Side-chain choices in a minibinder for the JNK-interacting protein 1 PID domain

The starting design is a 90-residue minibinder: MEDILRRFELKRFDVEEEYEFDTYEDAKREMERLEEEFKKMDGFEAFTWELSGDDIYIVLYFIVADKELNVLLIFRDGEKNKLYVLKRRR

Its target is the PID domain of Drosophila melanogaster JNK-interacting protein 1: KERYLLGYLGSVETLAHKGTGVVCQAVRKIVGEYGNSPTGQTCILEVSDQGLRMVDRSGPNQNKKDKKPCIDYFYSLKNVSFCAFHPRDHRFIGFITKHPTVQRFACHVFKGSESTRPVAEAVGRAFQRFYQKFIE

Modelled complex:
């Protein structure tokens, strides 16, 4: 299991299941609208051969009474169709997940303090190990 | 290519086919044509990994079809774009 400290910036619904352009458009929509550079919601992305788990590690003000203090989302690798980091700014990474029952997809965008290439490579290794178990 | 195989833990894969293309677009087009053939098989599942920008292109399609794991790999090798079809040894 590999863990990465990232800022979760948001998710964008998309009709496409893959494409670096989809990730770029999602980043543009979330980040570039008004010139602001959002830091996102601090999270730990856990990468394993079971899936991707996003665990919210936001500061104490995210623990206010009106909101669950921790967000824990899990994506089975069978529902992840694409991973790429932004070609012009490697701190941004996107993952595309498919809805289990309808033809809907979402691109989830994260920002690291450094290049996200190691995160993307870890996801690729996880996919290789996940599917290897299927055929053995 | 050896570094890519190591980073993705693909050392138990054999090269089934190898192609060269003058442009990335041509290599990508052939990769997508091959994916369409795999989609016709039972149990198709796929995941795509892409790195592009600054004249660096690495694309991996991890494809399961007919109970076999295949990896389609494009990377730039000097001035040529290479496409590999890798198959997991049984």
């Amino acid at each position: 299991k590999e863990r990465y400290l990232l800022g979760y910036l948001g998710s964008v619904e998309t009709l496409a299941h893959k494409g670096t352009g989809v990730v770029c458009q999602a980043v543009r929509k979330i980040v570039g609208e008004y010139g602001n550079s959002p830091t996102g919601q601090t999270c730990i992305l856990e990468v394993s051969d079971q899936g991707l788990r996003m665990v919210d590690r936001s500061g104490p003000n995210q623990n206010k009474k009106d909101k669950k203090p921790c967000i824990d989302y899990f994506y089975s690798l069978k529902n992840v169709s694409f991973c790429a980091f932004h070609p012009r700014d490697h701190r941004f990474i996107g993952f595309i997940t498919k809805h289990p029952t309808v033809q809907r997809f979402a691109c989830h965008v994260f920002k690291g303090s450094e290049s996200t290439r190691p995160v993307a490579e870890a996801v690729g290794r996880a996919f290789q190990r996940f599917y290897q178990k299927f055929i053995e | 290519m050896e570094d890519i195989l190591r980073r993705f833990e693909l050392k138990r894969f054999d090269v089934e086919e190898e192609y060269e293309f003058d442009t990335y677009e041509d290599a990508k087009r052939e990769m997508e044509r091959l994916e369409e053939e795999f989609k016709k098989m039972d149990g198709f599942e796929a995941f795509t990994w892409e790195l592009s920008g600054d004249d660096i292109y690495i694309v991996l399609y991890f494809i399961v079809a007919d109970k076999e794991l295949n990896v389609l790999l494009i990377f730039r090798d000097g001035e040529k774009n290479k496409l590999y079809v890798l198959k997991r040894r049984r």

The binder's second strand pairs with target strand residues S81 and C83, placing binder F47, W49 and L51 between that strand and a neighbouring target helix. Binder F8, F62, V64, L69 and R88 lie along the helix, while binder R7 and E9 form salt bridges to its E121 and R129.

All structures and effects on binding here are computed, reflecting a model's judgement of the interface rather than a measurement. Each trial mutates the parent, the best binder so far, which is replaced only when a variant outranks it.

1. What does T48N+V64I do? Prediction: binding is probably reduced. On strand 2, N48 keeps the backbone pairing and adds contact with target K18; on strand 3, I64 reaches target I135. Binder Y61 loses its hydrogen bond to target K18. Asparagine's low preference for strands may contribute, but neither mutation is isolated.

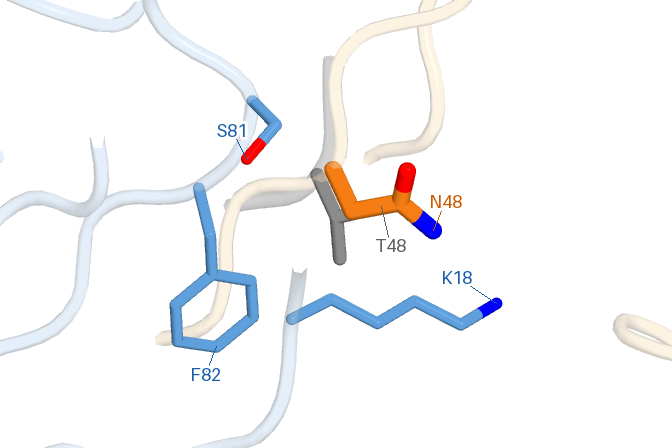
T48N near target K18, S81 and F82, with the old side chain gray, the new one orange and target residues blue. Dashes in these pictures mark polar contacts in a single prediction; the description keeps to bonds found in a majority of the models.

2. How does A46D+S52V fare? Prediction: it probably reduces binding. Both strand 2 positions start with little target contact. D46 gains a backbone hydrogen bond with target Y131 and V52 stays peripheral, but binder T48 loses its backbone bond to target S81, suggesting looser strand pairing.

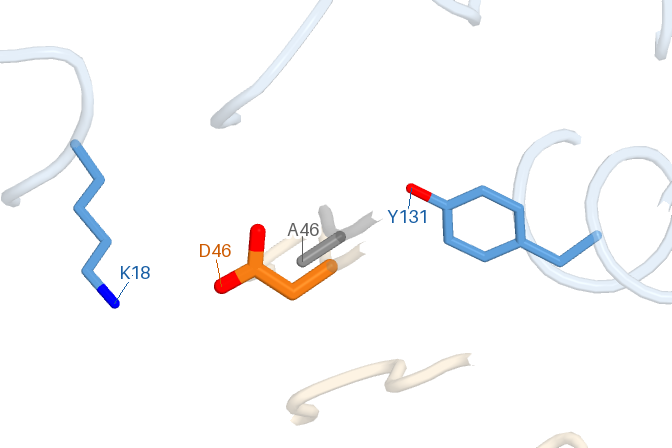
A46D with target K18 and Y131.

3. What follows from R7Y+E45V? Prediction: binding is reduced. In helix 1, Y7 hydrogen-bonds to target E121 but cannot replace arginine's salt bridge. On strand 2, V45 still touches target Y131 but gives up the bridge to target K98. Losing two charge pairs is a plausible cause.

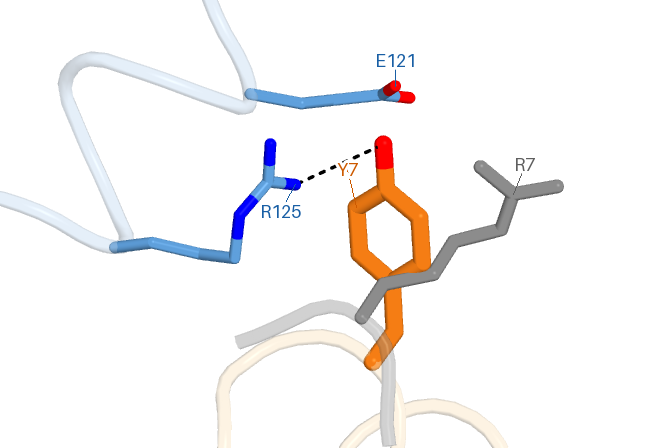
R7Y beside target E121 and R125.

4. What is the effect of L69F+R88Q? Prediction: binding is greatly reduced. On strand 4, F69 spreads from target Y131 to Q132 and I135. On strand 5, Q88 keeps a hydrogen bond to target Q132 but loses arginine's packing against target Q132 and I135. Binder F47 also slips off target V80 and S81, so the cost has several possible sources.

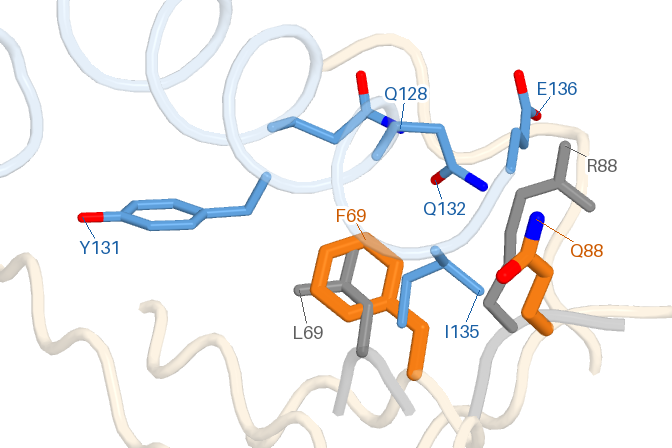
L69F+R88Q with target Q128, Y131, Q132, I135 and E136.

5. How does F8K+T48V compare with the parent? Prediction: a large reduction in binding. V48 preserves threonine's contacts, whereas K8 abandons the ring's seat on target E121 and G124. The salt bridges from binder R7 and E9 disappear too, suggesting that the ring helps hold helix 1 in place.

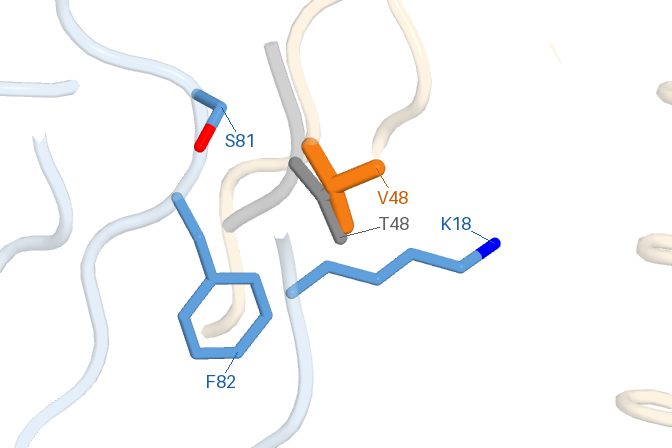
T48V beside target K18, S81 and F82.

6. What happens with F47I+G53M? Prediction: the pair reduces binding. The smaller I47 loses target V80, F82 and C83, and binder T48 loses its backbone pairing. Loop residue M53 reaches target H90 and R117, apparently too little to offset the disturbed strand.

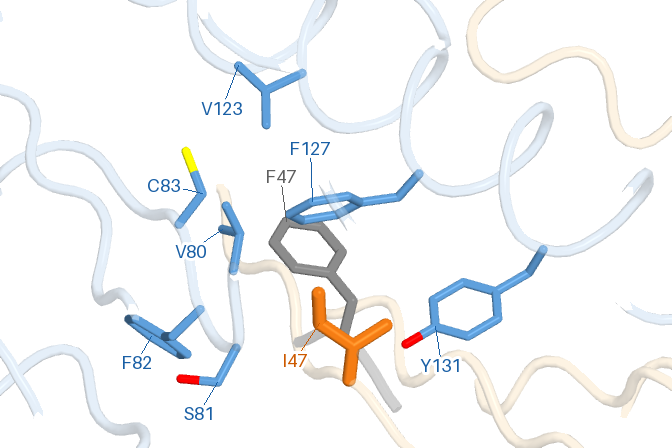
F47I among target V80, S81, F82, C83, V123, F127 and Y131.

7. What does T48M+S52H do? Prediction: binding is improved, and this becomes the parent. M48 keeps the strand pairing and lays its long, flexible side chain against target K18 as well as F82. H52 only grazes the target, while binder E50 gains a hydrogen bond to the backbone of target T20. The credit belongs to the pair.

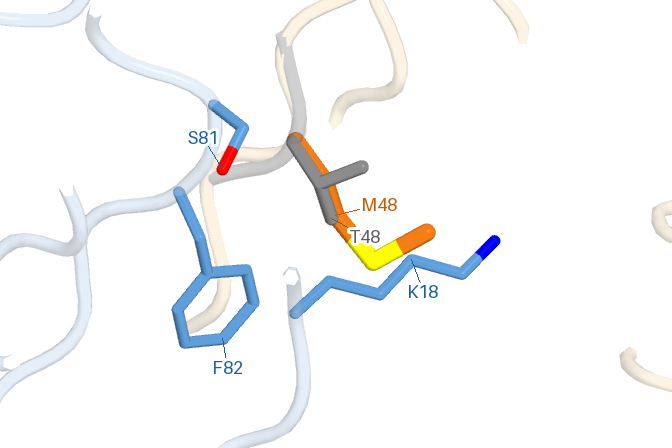
T48M with target K18, S81 and F82.

8. How does H52S+V64I fare? Prediction: binding is essentially unchanged. S52 stays at the edge of the interface, and I64 adds target F134 to valine's contacts. Binder E50 loses its new backbone bond. These differences may be small or may cancel.

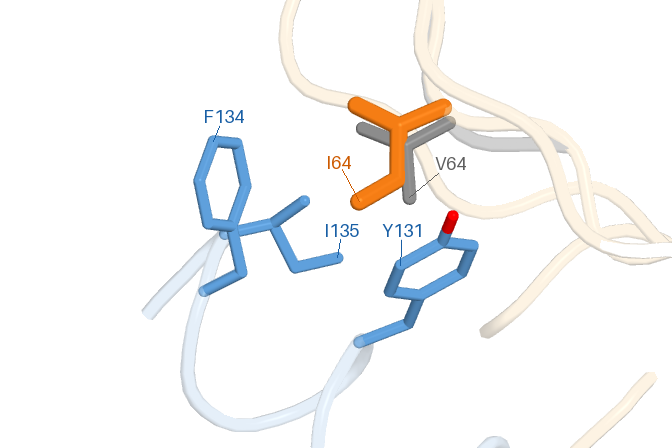
V64I beside target Y131, F134 and I135.

9. What comes of F13Q+F47W? Prediction: binding is sharply reduced. On strand 1, Q13 loses the ring's contact with target Q128. W47 hydrogen-bonds to target Y131 and the K78 backbone, but no longer rests on target residues 80 to 83, V123 or F127. Tryptophan may be too bulky for that site, though both mutations could contribute.

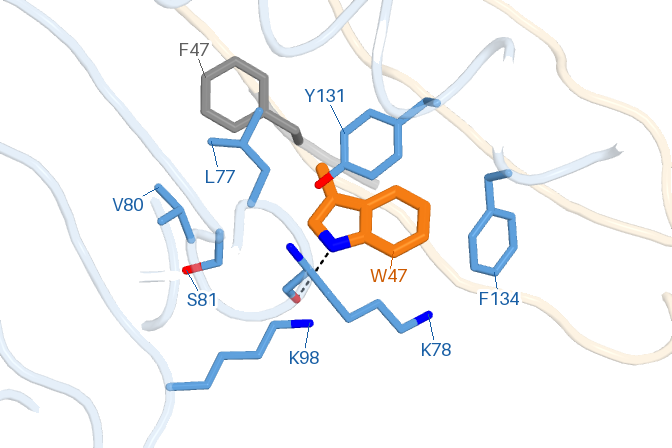
F47W among target L77, K78, V80, S81, K98, Y131 and F134.

10. What happens with F47K+V64L? Prediction: improved binding, so both mutations carry forward. K47 hydrogen-bonds to the backbone of target L77 and V80 while lying against target F127, F130 and Y131. Lysine plausibly suits this site because its slim hydrocarbon stem fits among rings and its amine reaches carbonyl oxygens. L64 trades target I135 for F134 and may share in the gain.

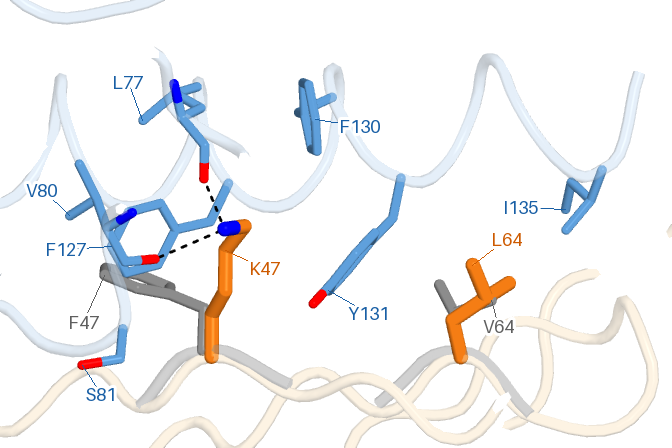
F47K+V64L with target L77, V80, S81, F127, F130, Y131 and I135.

11. What does M48T do alone? Prediction: binding stays about the same, and the parent keeps M48. Threonine here makes the same backbone bonds and also touches target K18 and F82. Methionine therefore seems dispensable in this background.

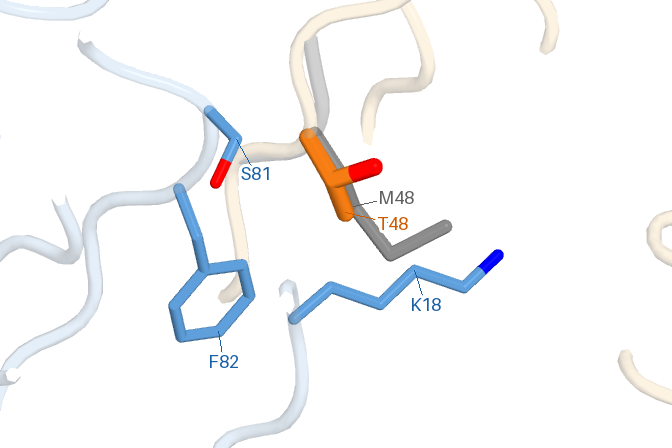
M48T beside target K18, S81 and F82.

12. How does R88K compare? Prediction: no appreciable change in binding. K88 keeps contact with target I135 and both touches and hydrogen-bonds to target Q132. Either long, positively charged side chain appears to serve.

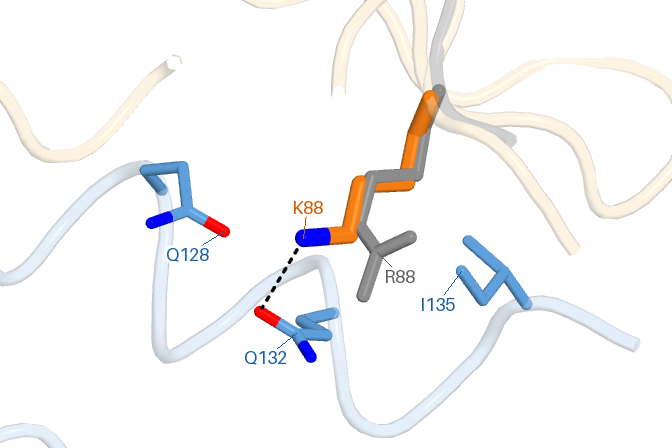
R88K with target Q128, Q132 and I135.

13. What does L69F do alone? Prediction: binding is slightly improved, making this the parent. The ring keeps target Y131 and I135 and adds Q128 and Q132, covering more of the helix. The drop in trial 4 thus probably reflects R88Q or the different background.

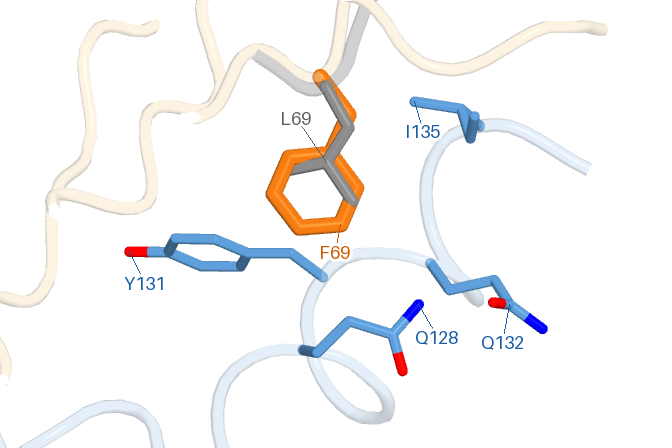
L69F beside target Q128, Y131, Q132 and I135.

14. What follows from H52L? Prediction: binding is about unchanged. Leucine settles against target T20, which histidine only brushes. Position 52 may be too peripheral for that extra contact to matter.

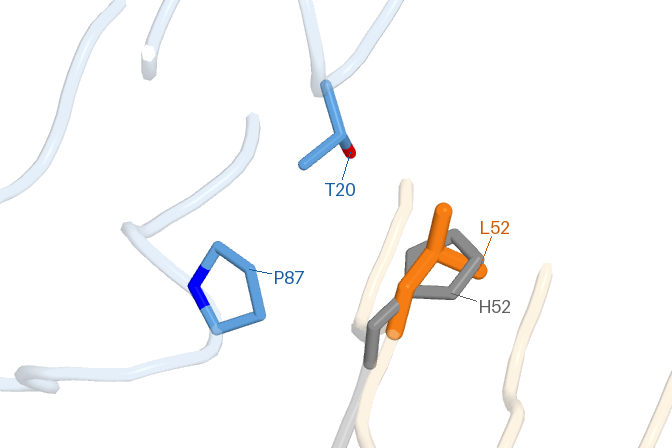
H52L with target T20 and P87.

15. How does F8Y fare? Prediction: it leaves binding much as it is. Tyrosine rests on target E121 and G124 just as phenylalanine does. Set beside the lysine of trial 5, this suggests that a flat ring suits the space over the target's glycine, with or without a hydroxyl.

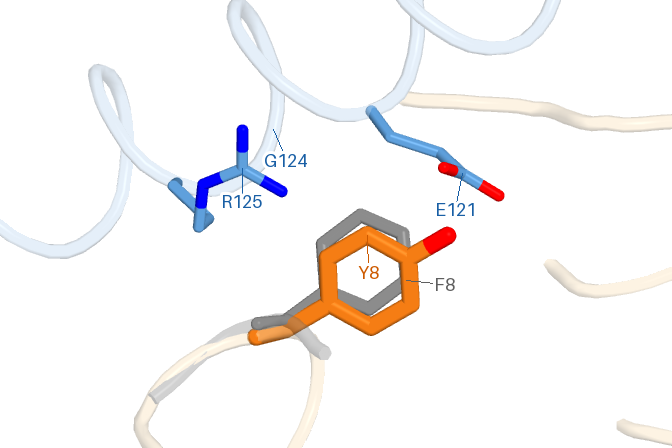
F8Y beside target E121, G124 and R125.

16. What is the effect of M48T+K67G? Prediction: binding is effectively unchanged. T48 again preserves the strand contacts. Binder loop position 67 only skims target I135 as either lysine or glycine, so removing its side chain seems to cost little.

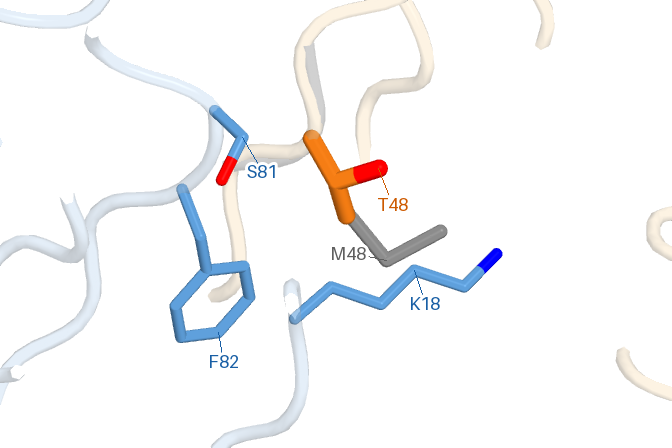
M48T with target K18, S81 and F82.

17. What comes of F69T+R89Y? Prediction: greatly reduced binding. The small, polar T69 scarcely reaches the helix face that phenylalanine covers. Binder loop position 89 has no stable target contact before or after, so lost packing at 69 is the likelier cause, although it is not isolated.

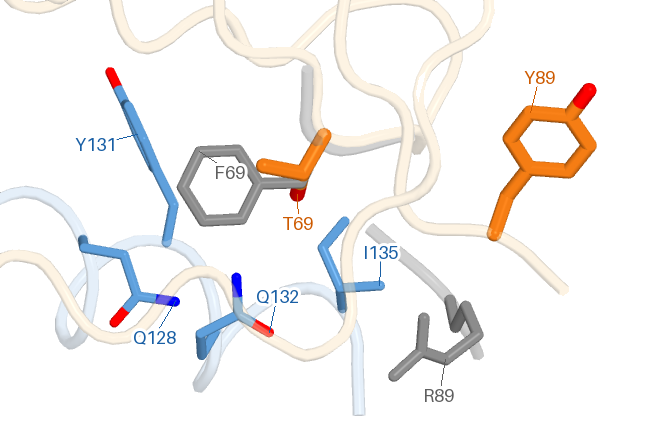
F69T+R89Y with target Q128, Y131, Q132 and I135.

The best design is the parent from trial 13, carrying F47K+T48M+S52H+V64L+L69F. Its interface is confidently modelled, and its predicted binding is greatly improved over the start.

Its sequence is: MEDILRRFELKRFDVEEEYEFDTYEDAKREMERLEEEFKKMDGFEAKMWELHGDDIYIVLYFILADKEFNVLLIFRDGEKNKLYVLKRRR

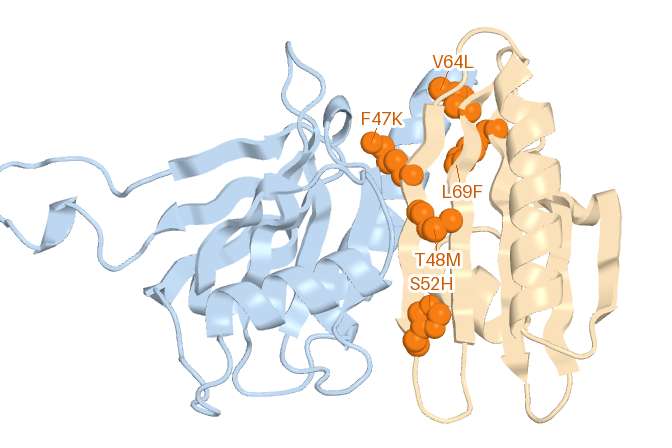
The final complex, with the target pale blue, the binder pale orange and side chains that differ from the start as orange spheres.

For this target, the predictions favor a binder that pairs with the exposed strand and covers the adjacent helix. Binder positions 48 and 50 supply backbone bonds to target S81 and C83, with methionine or threonine serving at 48. Binder W49 and L51, never varied, provide hydrophobic packing alongside. Lysine at 47, tested together with leucine at 64, reaches past target rings to backbone carbonyls.

Along the helix, the predictions favor aromatic rings at binder positions 8 and 69, arginine or lysine at 88, and retaining binder R7 opposite target E121. Binder positions 52 and 67 look more tolerant. The changes to avoid, all inferred from paired mutations, are those that loosen the strand pairing, put isoleucine or tryptophan at 47, remove charge pairs, or strip packing from 8, 69 or 88.